Shaping a minibinder against an SRPBCC family protein

The target is an SRPBCC family protein from Actinomycetes, and the sequence used here may be one domain of it.

Target sequence: MAEASATETIACTPGELLEFVLDPERYAEVDRKIGPIDWVRREATTTTFRFRGRVPGLPGPMPKIESRMTLTPGERVDVVLPRVRANRLANLMSEFSASWVCVPADGGTTVTRTVRFAFKGPAKWLLEPALDRVLPADLVDELHQAKAYLESGGPVGGAA

Its site combines loops and helices, with exposed hydrophobic side chains and several arginines. Facing it is a helical minibinder of 78 residues.

Starting design: MEEVYKQLSPDLQKLVQDLKATLAYIRGDDDAREQARELLPMFYEAAKLADDPEKMLKIYMVLASEFDKSEAEVRAAQ

Predicted structure:
Amino acid sequence: MAEASATETIACTPGELLEFVLDPERYAEVDRKIGPIDWVRREATTTTFRFRGRVPGLPGPMPKIESRMTLTPGERVDVVLPRVRANRLANLMSEFSASWVCVPADGGTTVTRTVRFAFKGPAKWLLEPALDRVLPADLVDELHQAKAYLESGGPVGGAA
Amino acid sequence: MEEVYKQLSPDLQKLVQDLKATLAYIRGDDDAREQARELLPMFYEAAKLADDPEKMLKIYMVLASEFDKSEAEVRAAQ
């Protein structure tokens, strides 16, 4: 099973952090696992989006999937792959969940980011070892970039 | 491919049977079959980077063969 977690303290409120997370077009600036996004649908406490993922260290496109993020205000965002037709193969081959959990702290917010995969069939043999190898460092880097982004108000010069 | 399949351990033979069941399950789903096709190059690249690339490339070859057989059956049924 591929599972990784990272923790960071960021000079922002939990609300600011979680709202950044809920905007996948913005969050993609700090999370290289989010590739091209087809669409985003935002509701009061959920964001659903369709995209191609990336596995750090592997070339080639991932198939498109739909991800659903659910906000618990001030506390956390949870991610699942909903059981919709677009995710049929992904849900046959894996179980997936992820989260950002926020705790108020001196100097802002301490966030713990967790990603879990339980692969089945060929993906367990061919993909899981690659993810186990790269994912811990990738999540540390993701949170470092999120910290830099949120503490500076975003990329300098719009990273234009 | 039958000869490569028979060289696989019992656990890996079960893996191939699970793949066949998956392909049968998605057979009528054009989108899911396209997603499976898109994964094959990634499986190939992952196999080349594995700790035992010779073993993983044999697994990849069997998976690709099973996918090709499944696609041929879909075409013949149309």

On the target, the site takes in a loop from Gly57 to Lys64, nearby Arg50 and Arg52 on a strand, a stretch from Arg85 to Met93, and a helix carrying Pro122, Trp125, Leu126 and Leu127. The binder approaches with its second, third and fourth helices. Every structure and outcome here is computed, with each effect judged by comparing predicted interfaces and none measured in a lab.

Problem: What happens when binder tyrosine 25, in helix 2, changes to glutamate, and aspartate 31, in helix 3, to leucine?

Solution: The variant is predicted to bind more tightly than the start. Glu25 keeps the tyrosine's backbone hydrogen bond to target Arg88 and its contact with Leu92, and adds a salt bridge to Arg88. Asp31 has no steady partner, whereas Leu31 lies against target Arg85. Either mutation could be responsible, and both carry forward in the best design so far.

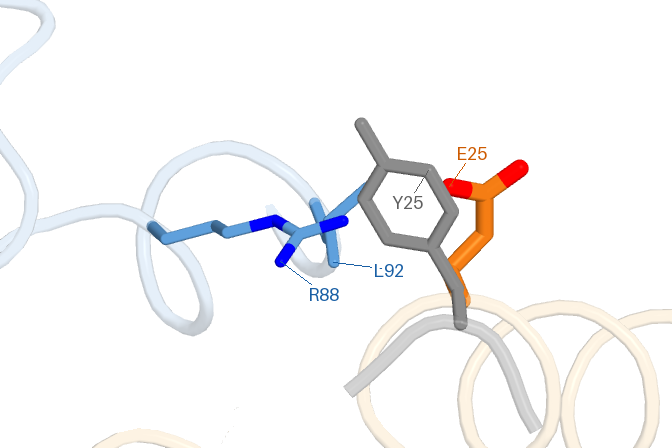
Tyrosine 25 to glutamate beside target Arg88 and Leu92, with the old side chain gray, the new one orange and target residues blue. Here and below, any dashes link polar atoms that lie close in one sampled model; the description keeps to bonds found in a majority of the models.

Problem: What does leucine 63 to methionine do in binder helix 4?

Solution: Predicted binding is about the same. The longer side chain keeps target Pro122 and also reaches Leu126, but an extra contact need not bring a gain. Leu63 stays.

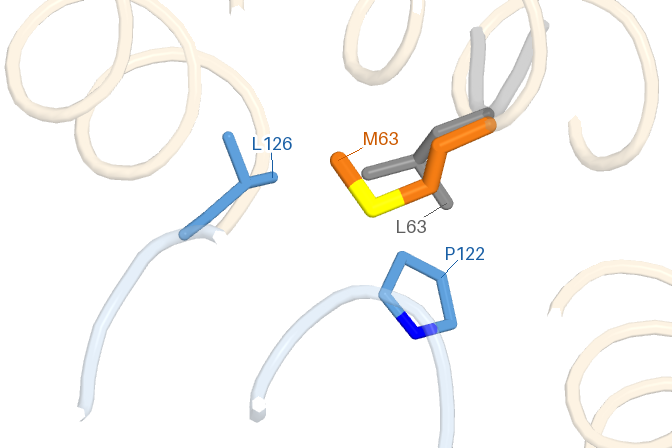
Leucine 63 to methionine, with target Pro122 and Leu126.

Problem: How about glutamate 38 to alanine in helix 3, with isoleucine 59 to leucine in helix 4?

Solution: This pair is predicted to bind more weakly than the best design so far. Ala38 gives up the salt bridge to target Arg52 and only grazes Pro63, while Leu59 loses the isoleucine's hold on target Trp125 and Leu126. Both losses plausibly matter, and neither mutation is kept.

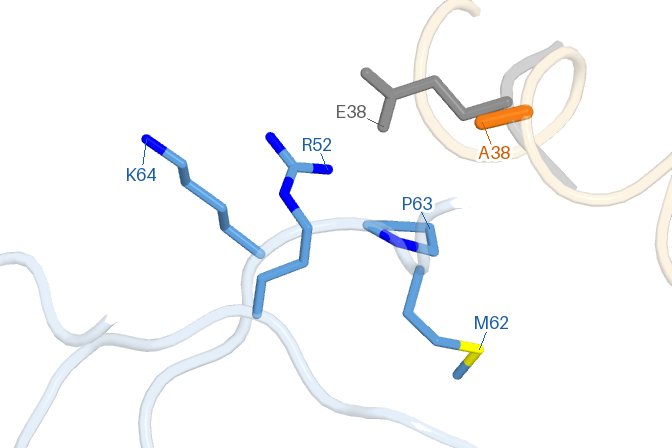
Glutamate 38 to alanine, near target Arg52 and Pro63.

Problem: What follows from glutamate 25 to phenylalanine, plus leucine 39 to valine in helix 3?

Solution: Weaker binding is predicted, so both are dropped. Phe25 still meets target Arg88 and Leu92, but without the salt bridge or backbone hydrogen bond. Leu39 spans target Met62, Pro63 and Met93, while the shorter valine reaches only Pro63.

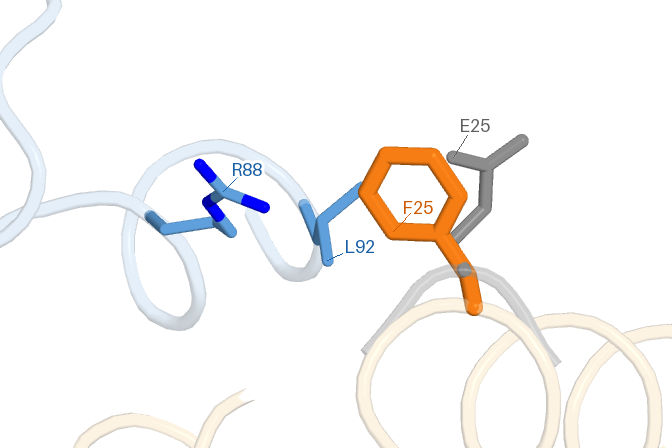
Glutamate 25 to phenylalanine, beside target Arg88 and Leu92.

Problem: What if isoleucine 26, in helix 2, changes to valine and leucine 63 to isoleucine?

Solution: The prediction hardly moves, and the best design so far stands. Val26 lets go of target Leu89 and just brushes Leu92, while Ile63 keeps target Pro122 and adds Leu126. These conservative swaps may each be minor, or may cancel.

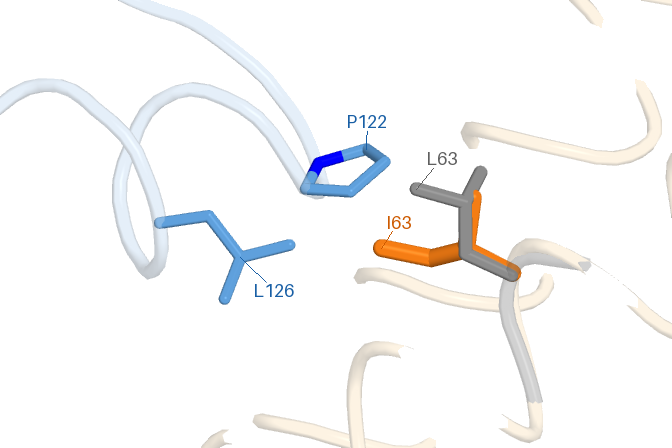
Leucine 63 to isoleucine, with target Pro122 and Leu126.

Problem: How does the binder respond to leucine 15 to tryptophan in helix 2 and alanine 46 to phenylalanine in helix 3?

Solution: It is predicted to bind more weakly. Leu15 touches target Pro122 and Trp125; the tryptophan leaves Trp125, spreads toward Met93 and Lys120, and hydrogen bonds to the backbone of Leu92. Phe46 extends beyond target Leu58 to Pro59, Leu126, Leu127 and Ala130. However, the binder shifts, and its Glu25 loses the backbone hydrogen bond to target Arg88. The big rings may gain their contacts by displacing the binder. Neither is kept.

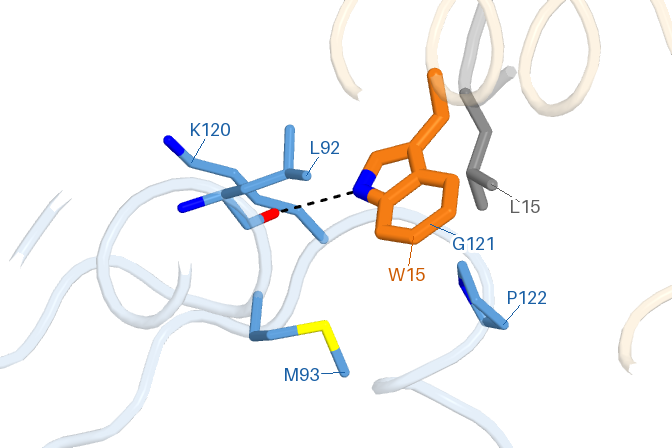
Leucine 15 to tryptophan, with the old binder laid onto the new pose, near target Leu92, Met93, Lys120, Gly121 and Pro122.

Problem: What about leucine 19 to tryptophan, alone, in helix 2?

Solution: Tighter binding is predicted, making this the best design so far. Leu19 touches only target Pro122, whereas Trp19 also reaches Met93. A few neighboring contacts rearrange, but the likely benefit is a broad ring bridging separate hydrophobic parts of the site.

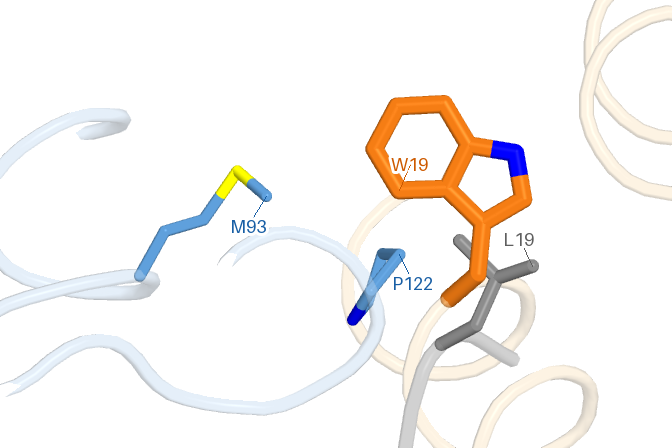
Leucine 19 to tryptophan, with target Met93 and Pro122.

Problem: What is the effect of methionine 42 to valine in helix 3?

Solution: Predicted binding is essentially unchanged. Valine keeps target Met62 but loses Leu58, which binder Ala46 picks up, perhaps in compensation. Met42 stays.

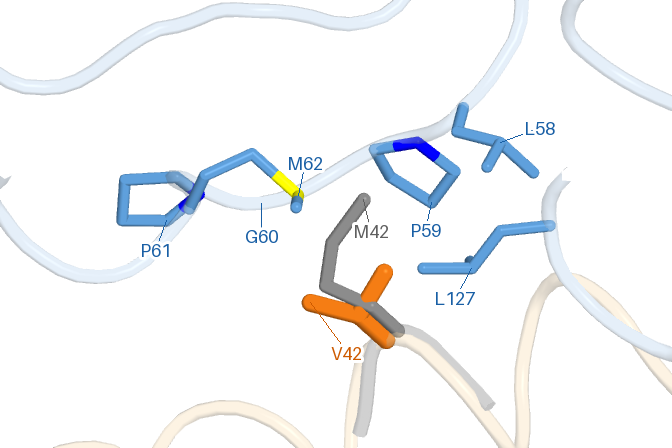
Methionine 42 to valine, by the target loop from Leu58 to Met62.

Problem: And if methionine 42 to valine comes with leucine 31 to glutamate?

Solution: The variant is again predicted to bind about as tightly, and is set aside. Val42 behaves as before. Glu31 exchanges the leucine's contacts with target Arg85 and Ala86 for a salt bridge to Arg50, suggesting that this position can use either kind of chemistry.

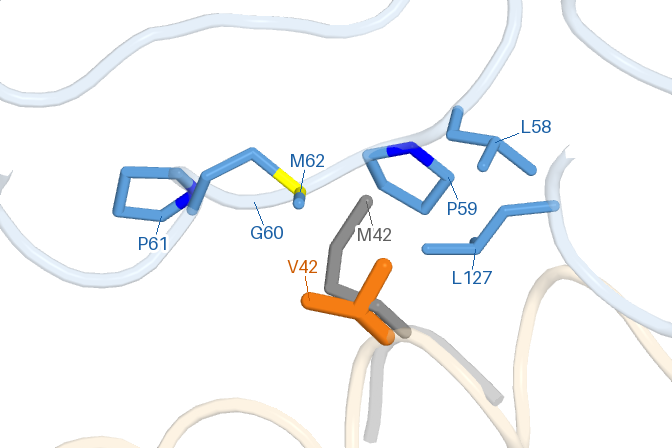
Methionine 42 to valine in the paired variant, near target Leu58, Met62 and Leu127.

Problem: What comes of tryptophan 19 to valine, with methionine 56 to tryptophan in helix 4?

Solution: The result is predicted to bind more weakly and is not kept. Val19 holds target Pro122 but falls short of Met93, while Trp56 adds target Trp125 to the methionine's contact with Leu126. Losing the bridge at position 19 is a likely cause, though Trp56 may contribute.

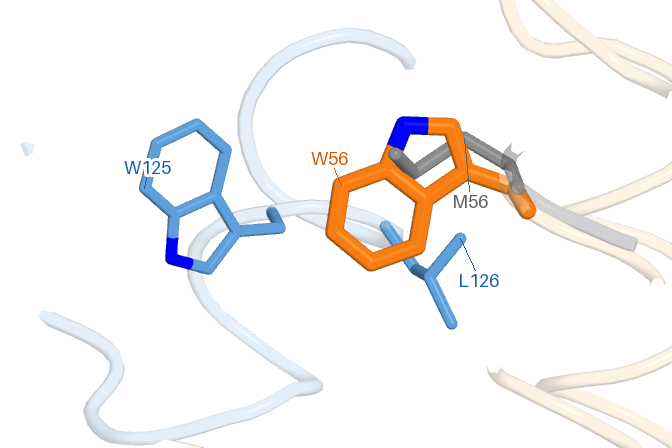
Methionine 56 to tryptophan, beside target Trp125 and Leu126.

Problem: How do leucine 39 to histidine and leucine 63 to isoleucine fare together?

Solution: This variant is predicted to bind far more weakly, and is dropped. His39 keeps target Pro63 and Met93 and trades Met62 for Leu89, placing a polar ring among hydrophobic groups. Ile63 still meets target Pro122 and appears in an earlier neutral pair, so suspicion falls mainly on the histidine.

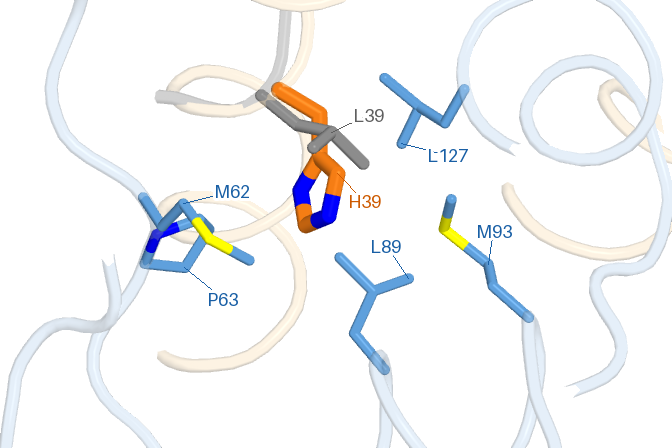
Leucine 39 to histidine, among target Met62, Pro63, Leu89 and Met93.

Problem: What does leucine 49 to arginine do in helix 3?

Solution: It leaves predicted binding about level. Leu49 only skims target Gly57, Leu58 and Arg133, while Arg49 rests against Pro59 without forming a salt bridge. The best design so far is unchanged.

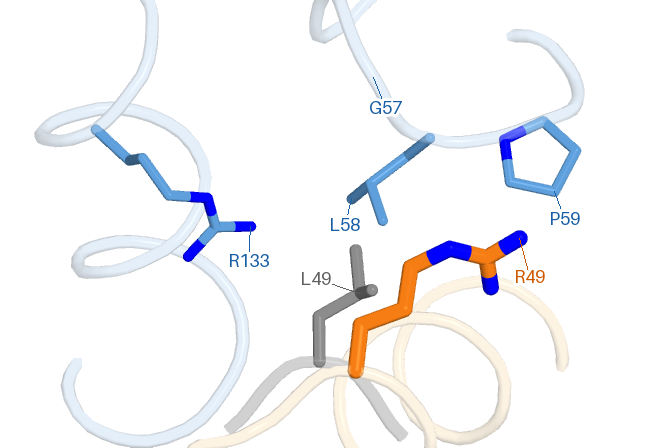
Leucine 49 to arginine, near target Gly57, Leu58, Pro59 and Arg133.

Problem: What happens with alanine 36 to tyrosine and alanine 46 to methionine, both in helix 3?

Solution: Much weaker binding is predicted, so both alanines stay. Tyr36 firms up a faint contact with target Leu89, and Met46 swaps target Leu126 for Pro59 and Leu127. Meanwhile binder Met42 loses target Leu58 and Met62, and binder Phe43 loses target Pro122. The added bulk may keep this helix from seating closely.

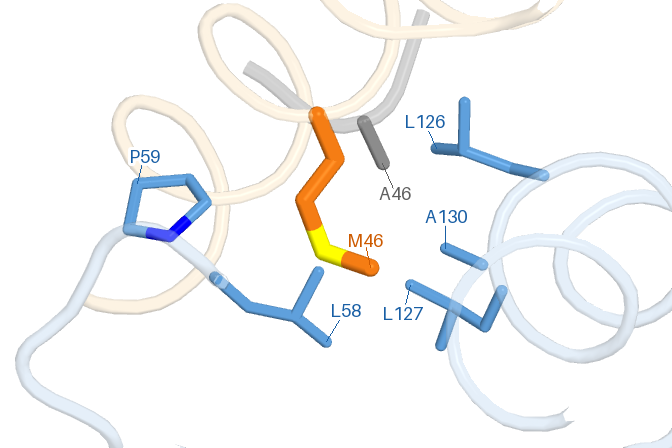
Alanine 46 to methionine, with target Leu58, Pro59, Leu126 and Leu127.

Problem: What about leucine 39 to valine with alanine 46 to aspartate?

Solution: The pair is predicted to bind more weakly and is left behind. Val39 again loses target Met62 and Met93. Asp46 keeps the alanine's contact with target Leu126, but puts a charge beside that hydrophobic side chain. Either could be costly.

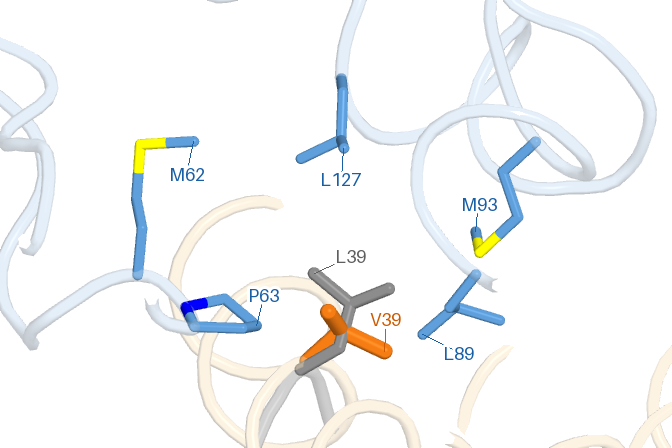
Leucine 39 to valine, among target Met62, Pro63, Leu89 and Met93.

Problem: How does helix 3 take alanine 32 to lysine and glutamate 45 to isoleucine?

Solution: Predicted binding is far weaker, and neither is kept. Ala32 scarcely reaches target Leu89, whereas Lys32 meets Arg88 and Leu89 and hydrogen bonds to the backbone of Arg85. Ile45 keeps target Pro59 and adds Leu58. These gains do not explain the drop. A positive charge near the target's arginines may be unfavorable, and binder Glu25 does lose its backbone hydrogen bond to target Arg88.

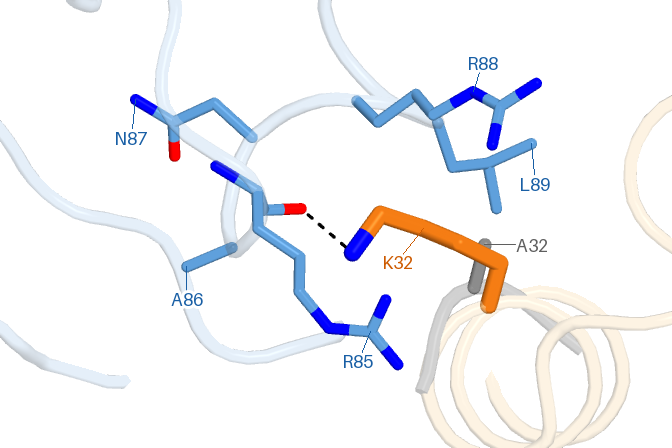
Alanine 32 to lysine, beside the target stretch from Arg85 to Leu89.

Problem: What results from aspartate 18 to glutamine in helix 2 and glutamine 35 to tyrosine in helix 3?

Solution: The variant is predicted to bind more weakly and is discarded. Position 18 only grazes target Gly121 either way. Tyr35 keeps target Pro63 and adds Ile65, Leu89 and Ala90, but forfeits the glutamine's hydrogen bonds to the backbone of Lys64 and Ala86. Those bonds may be worth more than the added packing.

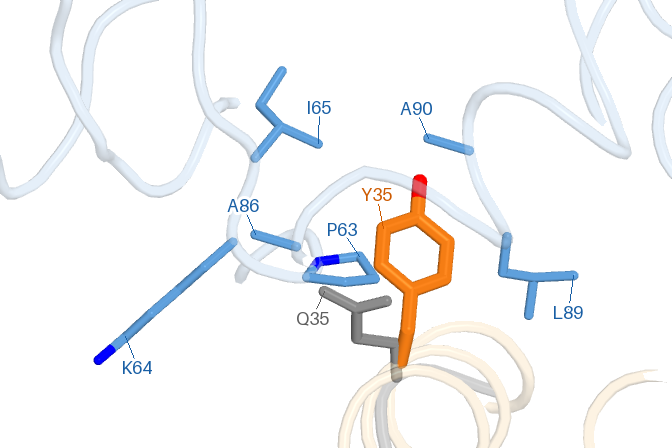
Glutamine 35 to tyrosine, near target Pro63, Lys64, Ala86 and Leu89.

Problem: What if isoleucine 26 changes to tyrosine and glutamate 38 to histidine?

Solution: The binder is then predicted to bind far more weakly, so both are dropped. His38 adds target Pro61 but replaces the salt bridge to Arg52 with a hydrogen bond. Tyr26, unlike the marginal isoleucine, presses against target Arg88 and Leu92, and binder Glu25 loses its backbone hydrogen bond to the former and its contact with the latter. Both polar anchors seem to suffer.

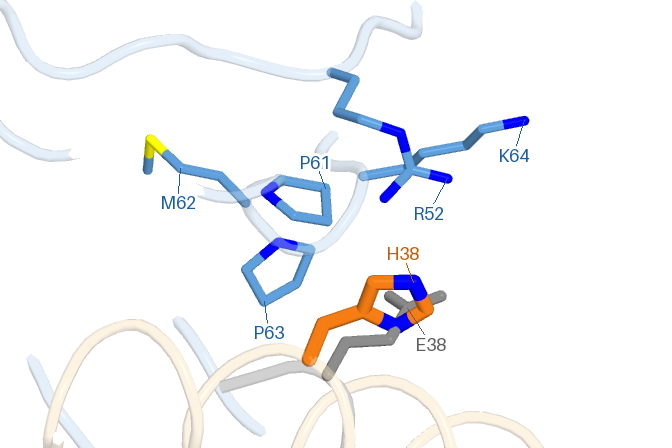
Glutamate 38 to histidine, with target Arg52, Pro61 and Pro63.

Problem: What do leucine 15 to alanine and leucine 49 to arginine do together?

Solution: This variant is predicted to bind more tightly, and both mutations are kept. Ala15 retains only a light touch on target Pro122 and Trp125, Arg49 again meets target Pro59, and binder Asp18 settles against target Gly121. Since Arg49 alone is neutral, the gain appears to come from Ala15 or the combination. A smaller side chain may let helix 2 sit better, though the contacts do not establish this.

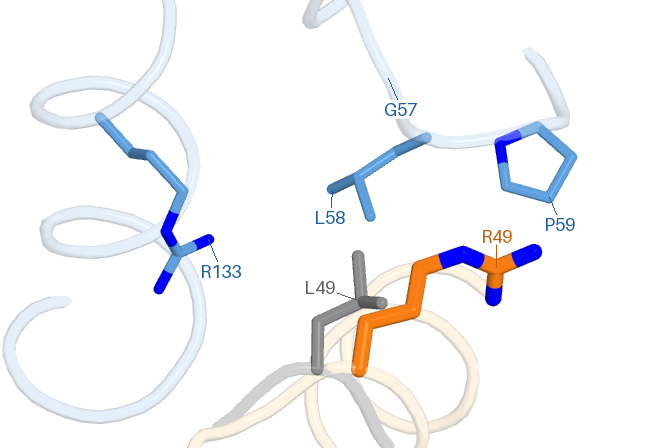
Leucine 49 to arginine in the paired variant, near target Gly57, Leu58, Pro59 and Arg133.

That variant is the best overall, carrying Ala15, Trp19, Glu25, Leu31 and Arg49. It is predicted to bind far more tightly than the start, and its interface is modelled with confidence.

Final design: MEEVYKQLSPDLQKAVQDWKATLAEIRGDDLAREQARELLPMFYEAAKRADDPEKMLKIYMVLASEFDKSEAEVRAAQ

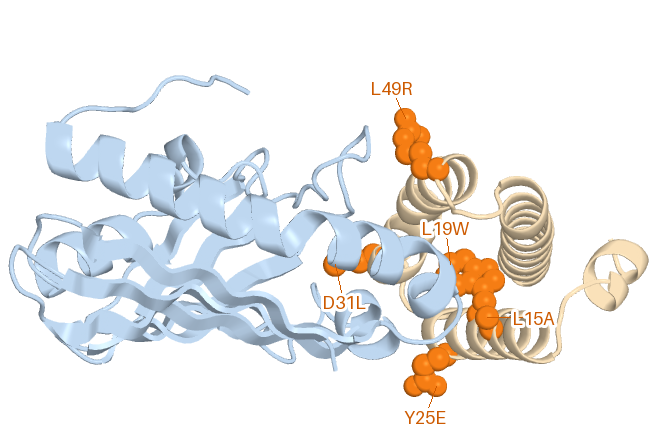
The final complex, with the target pale blue, the binder pale orange and side chains that differ from the start as orange spheres.

For this target, the predictions favor a hydrophobic center with well placed polar anchors. In the center, binder Trp19 links target Met93 and Pro122, binder Leu39 fits against target Met62, Pro63 and Met93, and binder Phe43, never varied here, covers the target helix from Pro122 to Leu127. The anchors are acidic side chains at binder positions 25, 29 and 38, facing target Arg88, Arg85 and Arg52, and a glutamine at 35 that bonds to the target backbone. Binder positions 31, 42, 49 and 63 appear more forgiving.

The predictions also favor alanine at binder positions 15, 32, 36 and 46. They argue against a short or polar residue at 39, a positive charge at 32, and trading the anchors for aromatic rings, although these warnings all rest on paired mutations. Added bulk is favored where it joins hydrophobic patches while leaving the anchors in place.